The target is a bacterial DUF3168 domain-containing protein.

Target sequence: MVQTASGEIQAAIGNVLVPGGNLDATLTSLGITGIFDQRGVPENQPFDYITIGDTIETPNNTLGRRGYNNTVTIHIWSRQFGQKTVQAMIARLNQLFDQVHLNLATQAHVYTMYDQSMYLPQPDGLTLHAPVRYRFYTEE

Starting minibinder sequence: MKELIRKEMRKARERIEELSDEPNFRLQGEAFLRRSEAVLALEGEEKEIAEEVFLRKAKEFEELYEEVKRRRNQ

The two are predicted to dock like this:
Amino acid sequence: MVQTASGEIQAAIGNVLVPGGNLDATLTSLGITGIFDQRGVPENQPFDYITIGDTIETPNNTLGRRGYNNTVTIHIWSRQFGQKTVQAMIARLNQLFDQVHLNLATQAHVYTMYDQSMYLPQPDGLTLHAPVRYRFYTEE
Amino acid sequence: MKELIRKEMRKARERIEELSDEPNFRLQGEAFLRRSEAVLALEGEEKEIAEEVFLRKAKEFEELYEEVKRRRNQ
């Protein structure tokens, strides 16, 4: 039976960003008001906020072990002047995820790697969208 | 800077209570308070940026308060 790591990775991301039910204090201090999945953002949510994108999973087996690569994009939605604050938010995300061990329910976390980020001004002229992409490698 | 943050937080709490029948104002004010509390506790390299964010958000909340007060007086 084929197993997947994506659900465990999504749960671990949530636990890192919302430790003990509270949003990471550094992200809060930089202006993040909440963390949501892409479809769960409340109407009139105060900016700035983060959405967690879908996981893209591919198998990556080694001799004798099943492994999985997962790519997850964490989206920052910001209405702050300039890019400086968003850059600080990305730096905090990297402190939380890049080459940091994650505790997973059943799989062994091997590594997480920062992949890329972008700065995408939105057509409304007010919002900056920063997708931040991470790669996760896990093994059964 | 901590005393200014505490002063602005007290002011915000009073204004949220004053305008308790304004749901969006309450929502924005509660977000302001959560962010401000996190800034008070913050140490390290991000502190300067977080304090800049605090100042901008305090000004924005002040402007929102004045806008709501004007609307209610029409």

All structures and binding changes described here are computed predictions, not laboratory measurements.

Is Asn24Asp a swap I'd regret ordering, as far as binding goes?

Result: Not really; predicted binding is about the same. Asn24, in the binder's second helix, only grazes the target's Asn44, and the aspartate cannot be placed reliably. A negative charge at this fringe position brings no evident benefit, so the starting design stays.

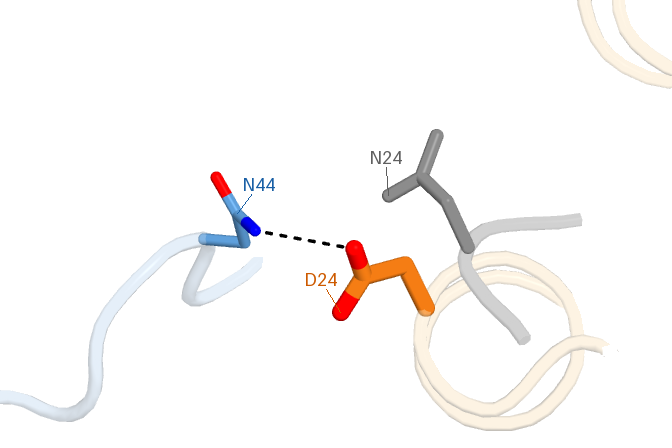
Asn24Asp beside the target's Asn44, with the old side chain in gray, the new one in orange and the target's residue in blue. Only one of the repeated predictions is pictured each time, with dashes for its possible hydrogen bonds; the text counts only contacts that most of the models share.

Does the Leu27Ile mutant bind the target less well than the best design so far?

Result: No, it is predicted to bind about as well. Leucine and isoleucine at this second-helix position both rest against Pro46, in a target loop. The proline ring seems content with either hydrophobic shape, and Leu27 is retained.

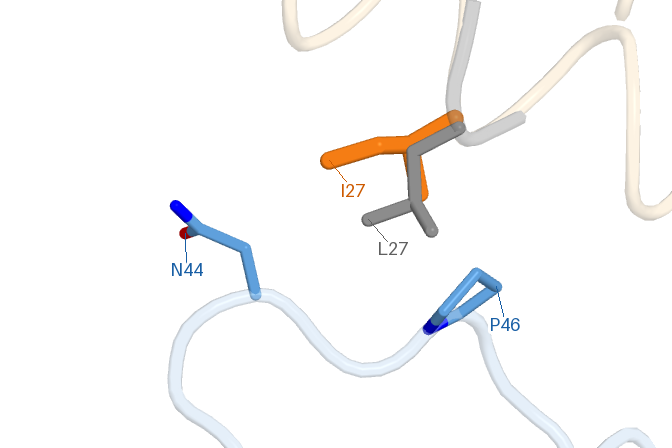
Leu27Ile with the target's Asn44 and Pro46.

Does Glu46Leu damage binding to the target?

Result: It doesn't; modelled binding is stable. Glu46 sits in the loop between the binder's second and third helices and leans on the target's Thr26. Leucine only brushes the target's Thr26, Leu30 and Ala88, which suggests that hydrophobicity gains little here without close packing. The swap is dropped.

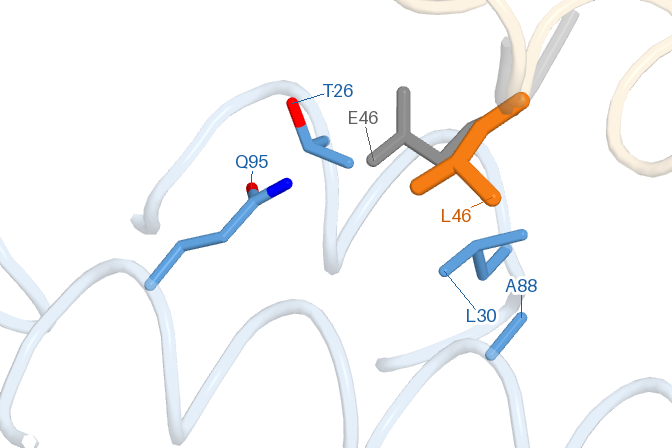
Glu46Leu with the target's Thr26, Leu30, Ala88 and Gln95.

What is the binding outcome of Gln28Asn?

Result: Essentially unchanged binding is predicted. The shorter amide, in the second helix, still lies against the target's Pro46. Nearby, the binder's Ala31 loses touch with that proline, and its Arg35 shifts from the target's Gly31 to Ser29. The rearrangement brings no net gain, so Gln28 stays.

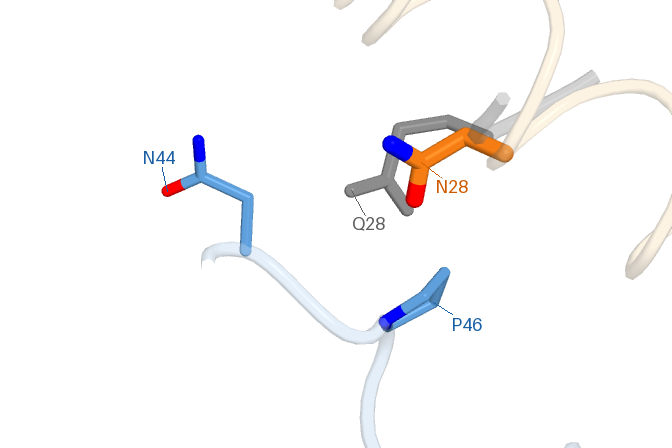
Gln28Asn with the target's Asn44 and Pro46.

Would I regret ordering Asn24Pro?

Result: Not really; computed binding holds about level. Asparagine's light touch on the target's Asn44 gives way to a proline whose placement is uncertain. Proline often disrupts helices, but may be tolerated this close to the start of one. It is not carried forward.

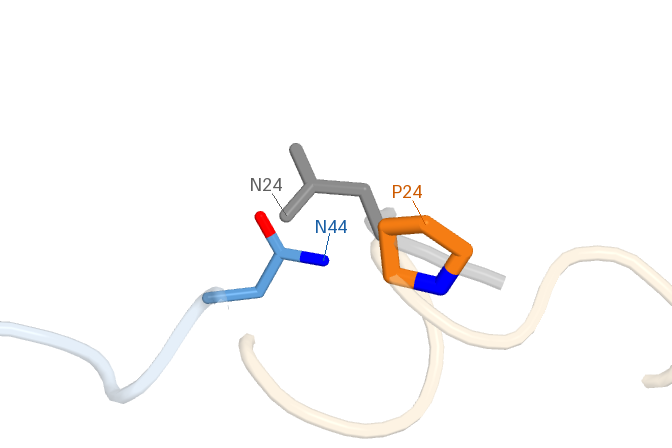
Asn24Pro with the target's Asn44.

Does the Glu52Ser mutant bind less well than the best design so far?

Result: No, about as well, according to the prediction. Glu52, in the binder's third helix, forms a salt bridge with the target's Lys84, while the serine's position is unresolved. The bridge appears dispensable, perhaps because water competes for both charges. Glu52 is kept.

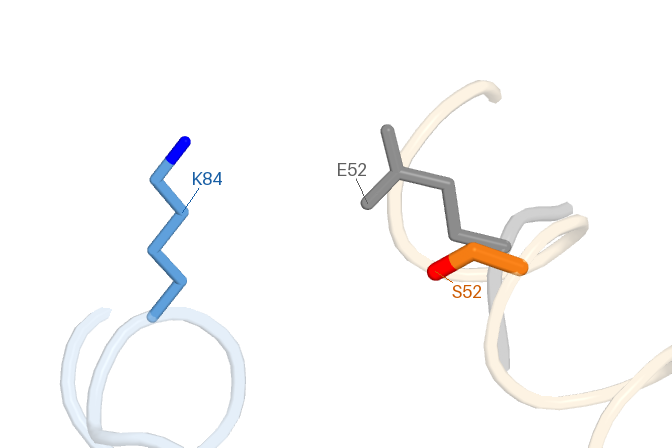
Glu52Ser with the target's Lys84.

Does Leu42Met harm binding?

Result: It does; predicted binding suffers. Leu42, in the binder's loop, makes only glancing contact with the target's Thr26 and Ser29, and the methionine cannot be positioned with confidence. Such faint contacts do not explain the loss, though branched leucine may support the loop better than flexible methionine. Leu42 stays.

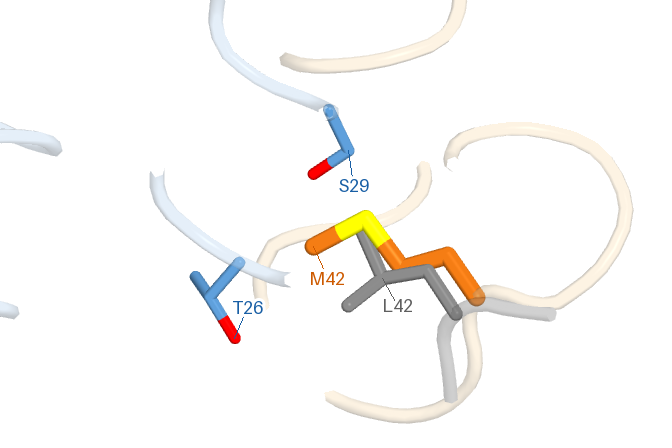
Leu42Met with the target's Thr26 and Ser29.

How does binding turn out with Glu46Tyr?

Result: Greatly improved binding is predicted. Where glutamate leaned only on the target's Thr26, tyrosine reaches from the binder's loop across Thr26, Ala88, Arg92 and Gln95. It also hydrogen-bonds to Gln95 and to the backbone of Arg92, and the binder's neighbouring Glu45 gains its own hydrogen bond to Gln95.

A broad ring tipped with a hydroxyl probably suits this helical surface because it offers both packing and polar bonding, a combination leucine lacks. This mutant becomes the best design so far.

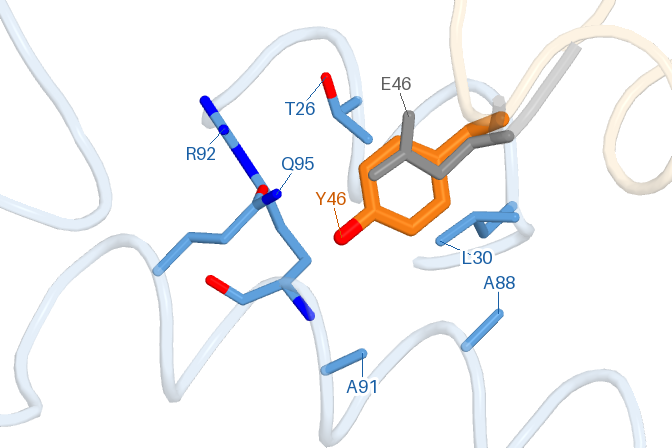
Glu46Tyr with the target's Thr26, Leu30, Ala88, Ala91, Arg92 and Gln95.

Is Arg56Ser a swap I'd be sorry to order?

Result: Not really; expected binding is on a par with the best design so far. Arg56, in the third helix, hydrogen-bonds to the target's Gln80 and Thr85, whereas the much shorter serine makes no lasting contact. Those bonds may do little more than repay the cost of holding a long, charged side chain still. Arg56 is retained.

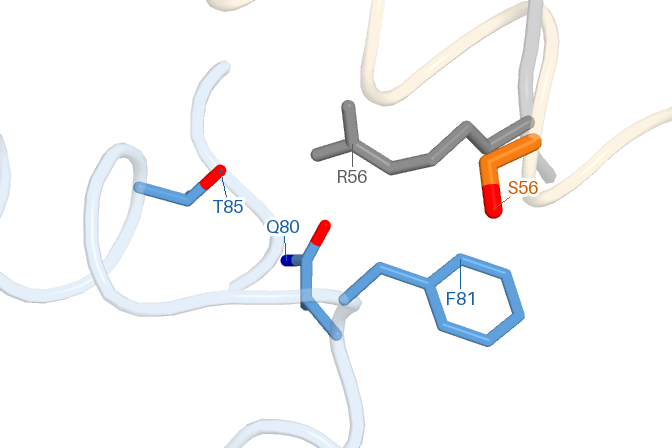
Arg56Ser with the target's Gln80, Phe81 and Thr85.

Does the Glu52Ile mutant bind less well than the best design so far?

Result: Yes, far less well in the prediction. Isoleucine gives up the salt bridge to the target's Lys84 and finds no stable contact of its own. The binder's Arg56 also loses its hydrogen bonds to the target's Gln80 and Thr85.

Neither loss alone seems sufficient, since serine is tolerated at each binder position. The cause may be losing both together, or placing a beta-branched hydrophobic residue in this polar stretch of helix. The swap is rejected.

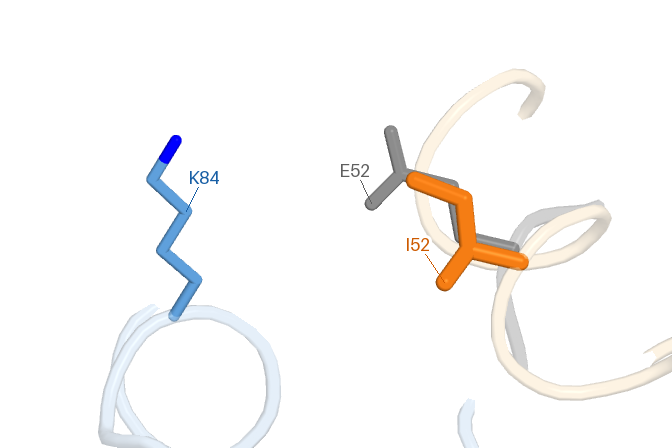
Glu52Ile with the target's Lys84.

Does Glu37Lys weaken binding to the target?

Result: It doesn't; computed binding is steady. Neither residue at this second-helix position keeps contact with the target, which probably explains why reversing the charge matters so little. The binder's Arg35 picks up contact with the target's Ser29, without evident benefit. Glu37 stays.

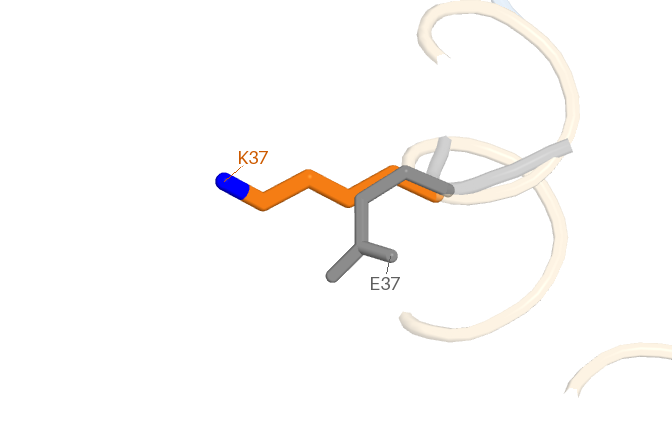
Glu37Lys, with no target residue close enough to be drawn.

What happens to binding with Glu45Leu?

Result: Severely impaired binding is predicted. Glu45, next to Tyr46 in the binder's loop, hydrogen-bonds to the target's Gln95. Leucine's side chain cannot make that bond and only skims the glutamine, suggesting that this spot needs a polar partner for the target's amide. The swap is discarded.

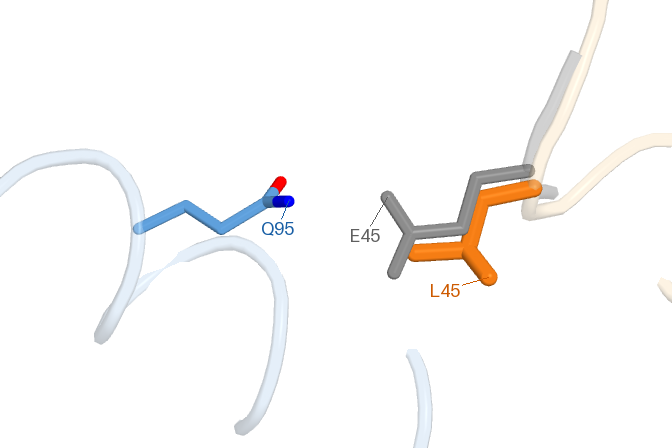
Glu45Leu with the target's Gln95.

Would ordering Glu45Lys be cause for regret?

Result: Probably; predicted binding gets worse. Lysine also trades the hydrogen bond to the target's Gln95 for a faint touch, though at less cost than leucine. Polarity alone therefore seems insufficient: glutamate can accept a hydrogen bond from the amide, and neither replacement side chain can. Glu45 is kept.

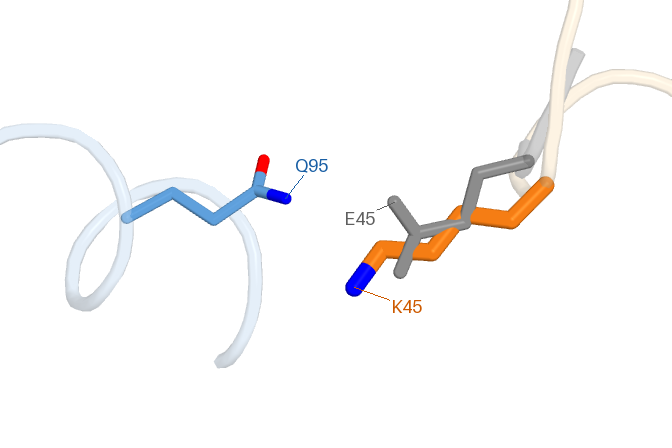
Glu45Lys with the target's Gln95.

Does the Tyr46Asn mutant bind less well than the best design so far?

Result: Yes, it is modelled to bind less well. Asparagine settles against the target's Leu30 but gives up tyrosine's hydrogen bonds and its spread over Thr26, Ala88, Arg92 and Gln95. The binder's Ile49 exchanges contact with the target's Ala88 for Thr85, and its Lys57 gains a hydrogen bond to the backbone of the target's Phe47, but these do not compensate. A small amide apparently lacks the reach and surface needed, so Tyr46 stays.

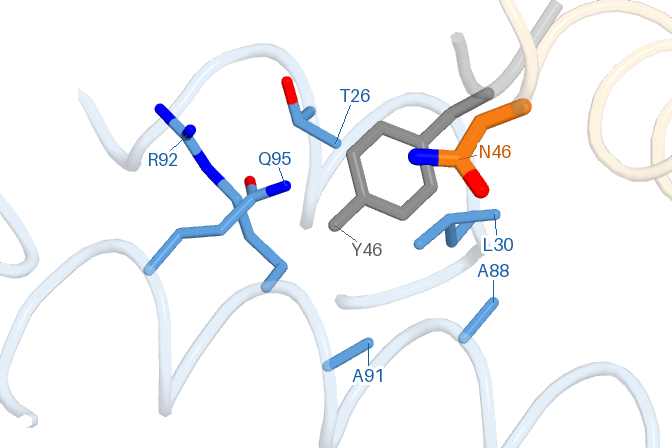
Tyr46Asn with the target's Thr26, Leu30, Ala88, Ala91, Arg92 and Gln95.

Does Arg35His damage binding?

Result: It doesn't; predicted binding improves greatly. Arg35, in the second helix, lies against the target's Gly31. Histidine instead nestles against the target's Ser29 and hydrogen-bonds to the backbone of Thr28 and Ser29. Elsewhere, the binder's Ala31, Ile49 and Lys57 gain contact with the target's Thr33, Thr85 and Gly31, respectively.

Thr28 and Ser29 lie near the end of a target helix, where backbone carbonyls often lack partners. A compact ring may satisfy them while letting the surrounding surfaces fit more closely. His35 joins Tyr46 in the best design so far.

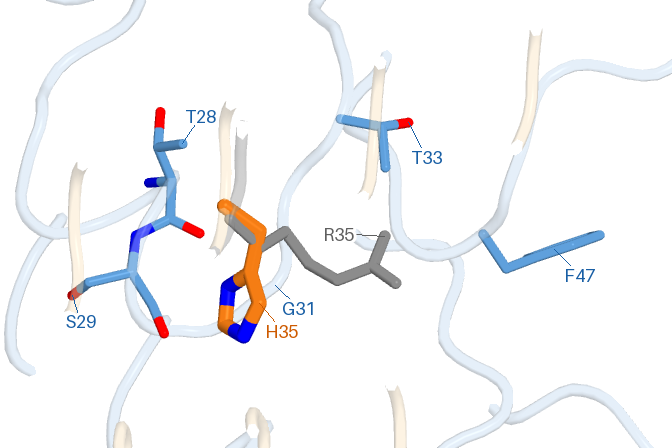
Arg35His with the target's Thr28, Ser29, Gly31, Thr33 and Phe47.

How does Asn24Gln affect binding?

Result: Little change is predicted. The longer glutamine rests against the target's Asn44, which asparagine only grazed, but the binder's Leu27 loses its own contact with that residue. One contact may simply replace another, consistent with the indifference of position 24 to aspartate and proline. Asn24 remains.

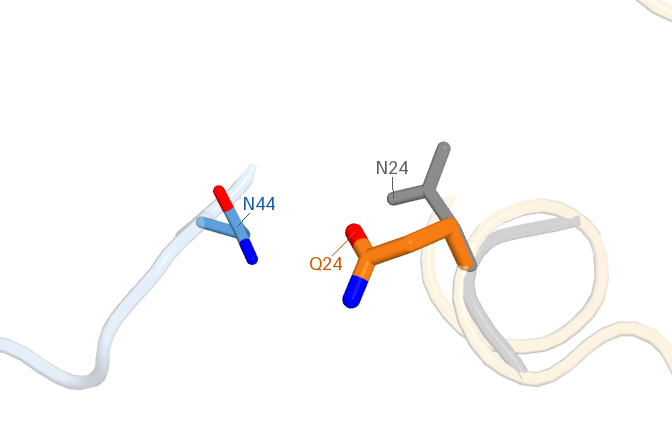
Asn24Gln with the target's Asn44.

Would I regret ordering Glu52Ser with His35 and Tyr46 in place?

Result: Not really; computed binding is again about the same. Serine loses the salt bridge to the target's Lys84 and makes no persistent contact. The binder's Gln28 gains a hydrogen bond to the backbone of the target's Asn44, while its Tyr46 and Ile49 lose packing against the target's Arg92 and Ala88, respectively. The bridge again looks optional, but the swap offers no advantage and is not adopted.

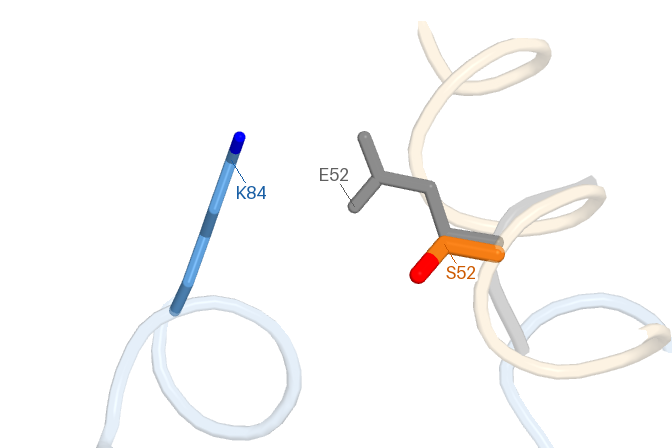
Glu52Ser with the target's Lys84.

Which design comes out best overall?

It is Arg35His + Glu46Tyr, predicted to bind far better than the starting design, with a confidently modelled interface.

Final sequence: MKELIRKEMRKARERIEELSDEPNFRLQGEAFLRHSEAVLALEGEYKEIAEEVFLRKAKEFEELYEEVKRRRNQ

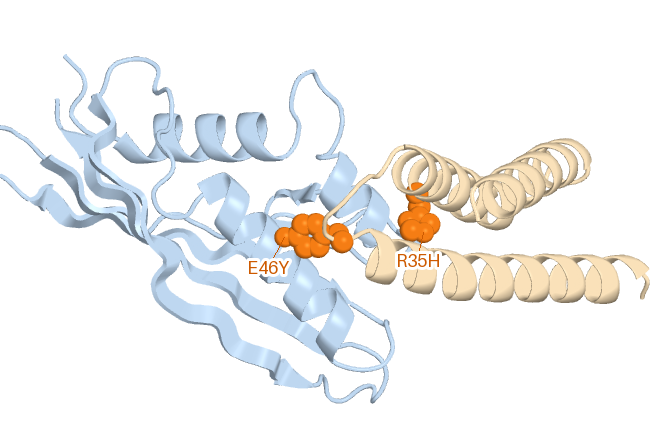
The final complex, with the target in pale blue, the binder in pale orange and the side chains changed by Arg35His + Glu46Tyr as orange spheres.

What does this target want from a binder?

The predictions favor rings that both pack and hydrogen-bond at two binder positions: tyrosine at 46, spanning the target's surface from Thr26 to Gln95, and histidine at 35, meeting the backbone of the target's Thr28 and Ser29. They also favor glutamate at 45, probably as a hydrogen-bond acceptor for the target's Gln95.

Around these, the binder's Leu27, Gln28 and Ala31 cover the target's Pro46. Its nonpolar Ala38, Val39 and Ala50 meet the target's Ser29, and its Ile49 and Val53 lie against the target's Leu30 and Thr85, although these five binder residues are untested by swaps. Binder positions 24, 27, 28, 37 and 56 tolerate the replacements tried, and position 52 accepts glutamate or serine.

The predictions argue most strongly against leucine at 45 and isoleucine at 52. They also disfavor lysine at 45, methionine at 42 and shrinking Tyr46 to asparagine.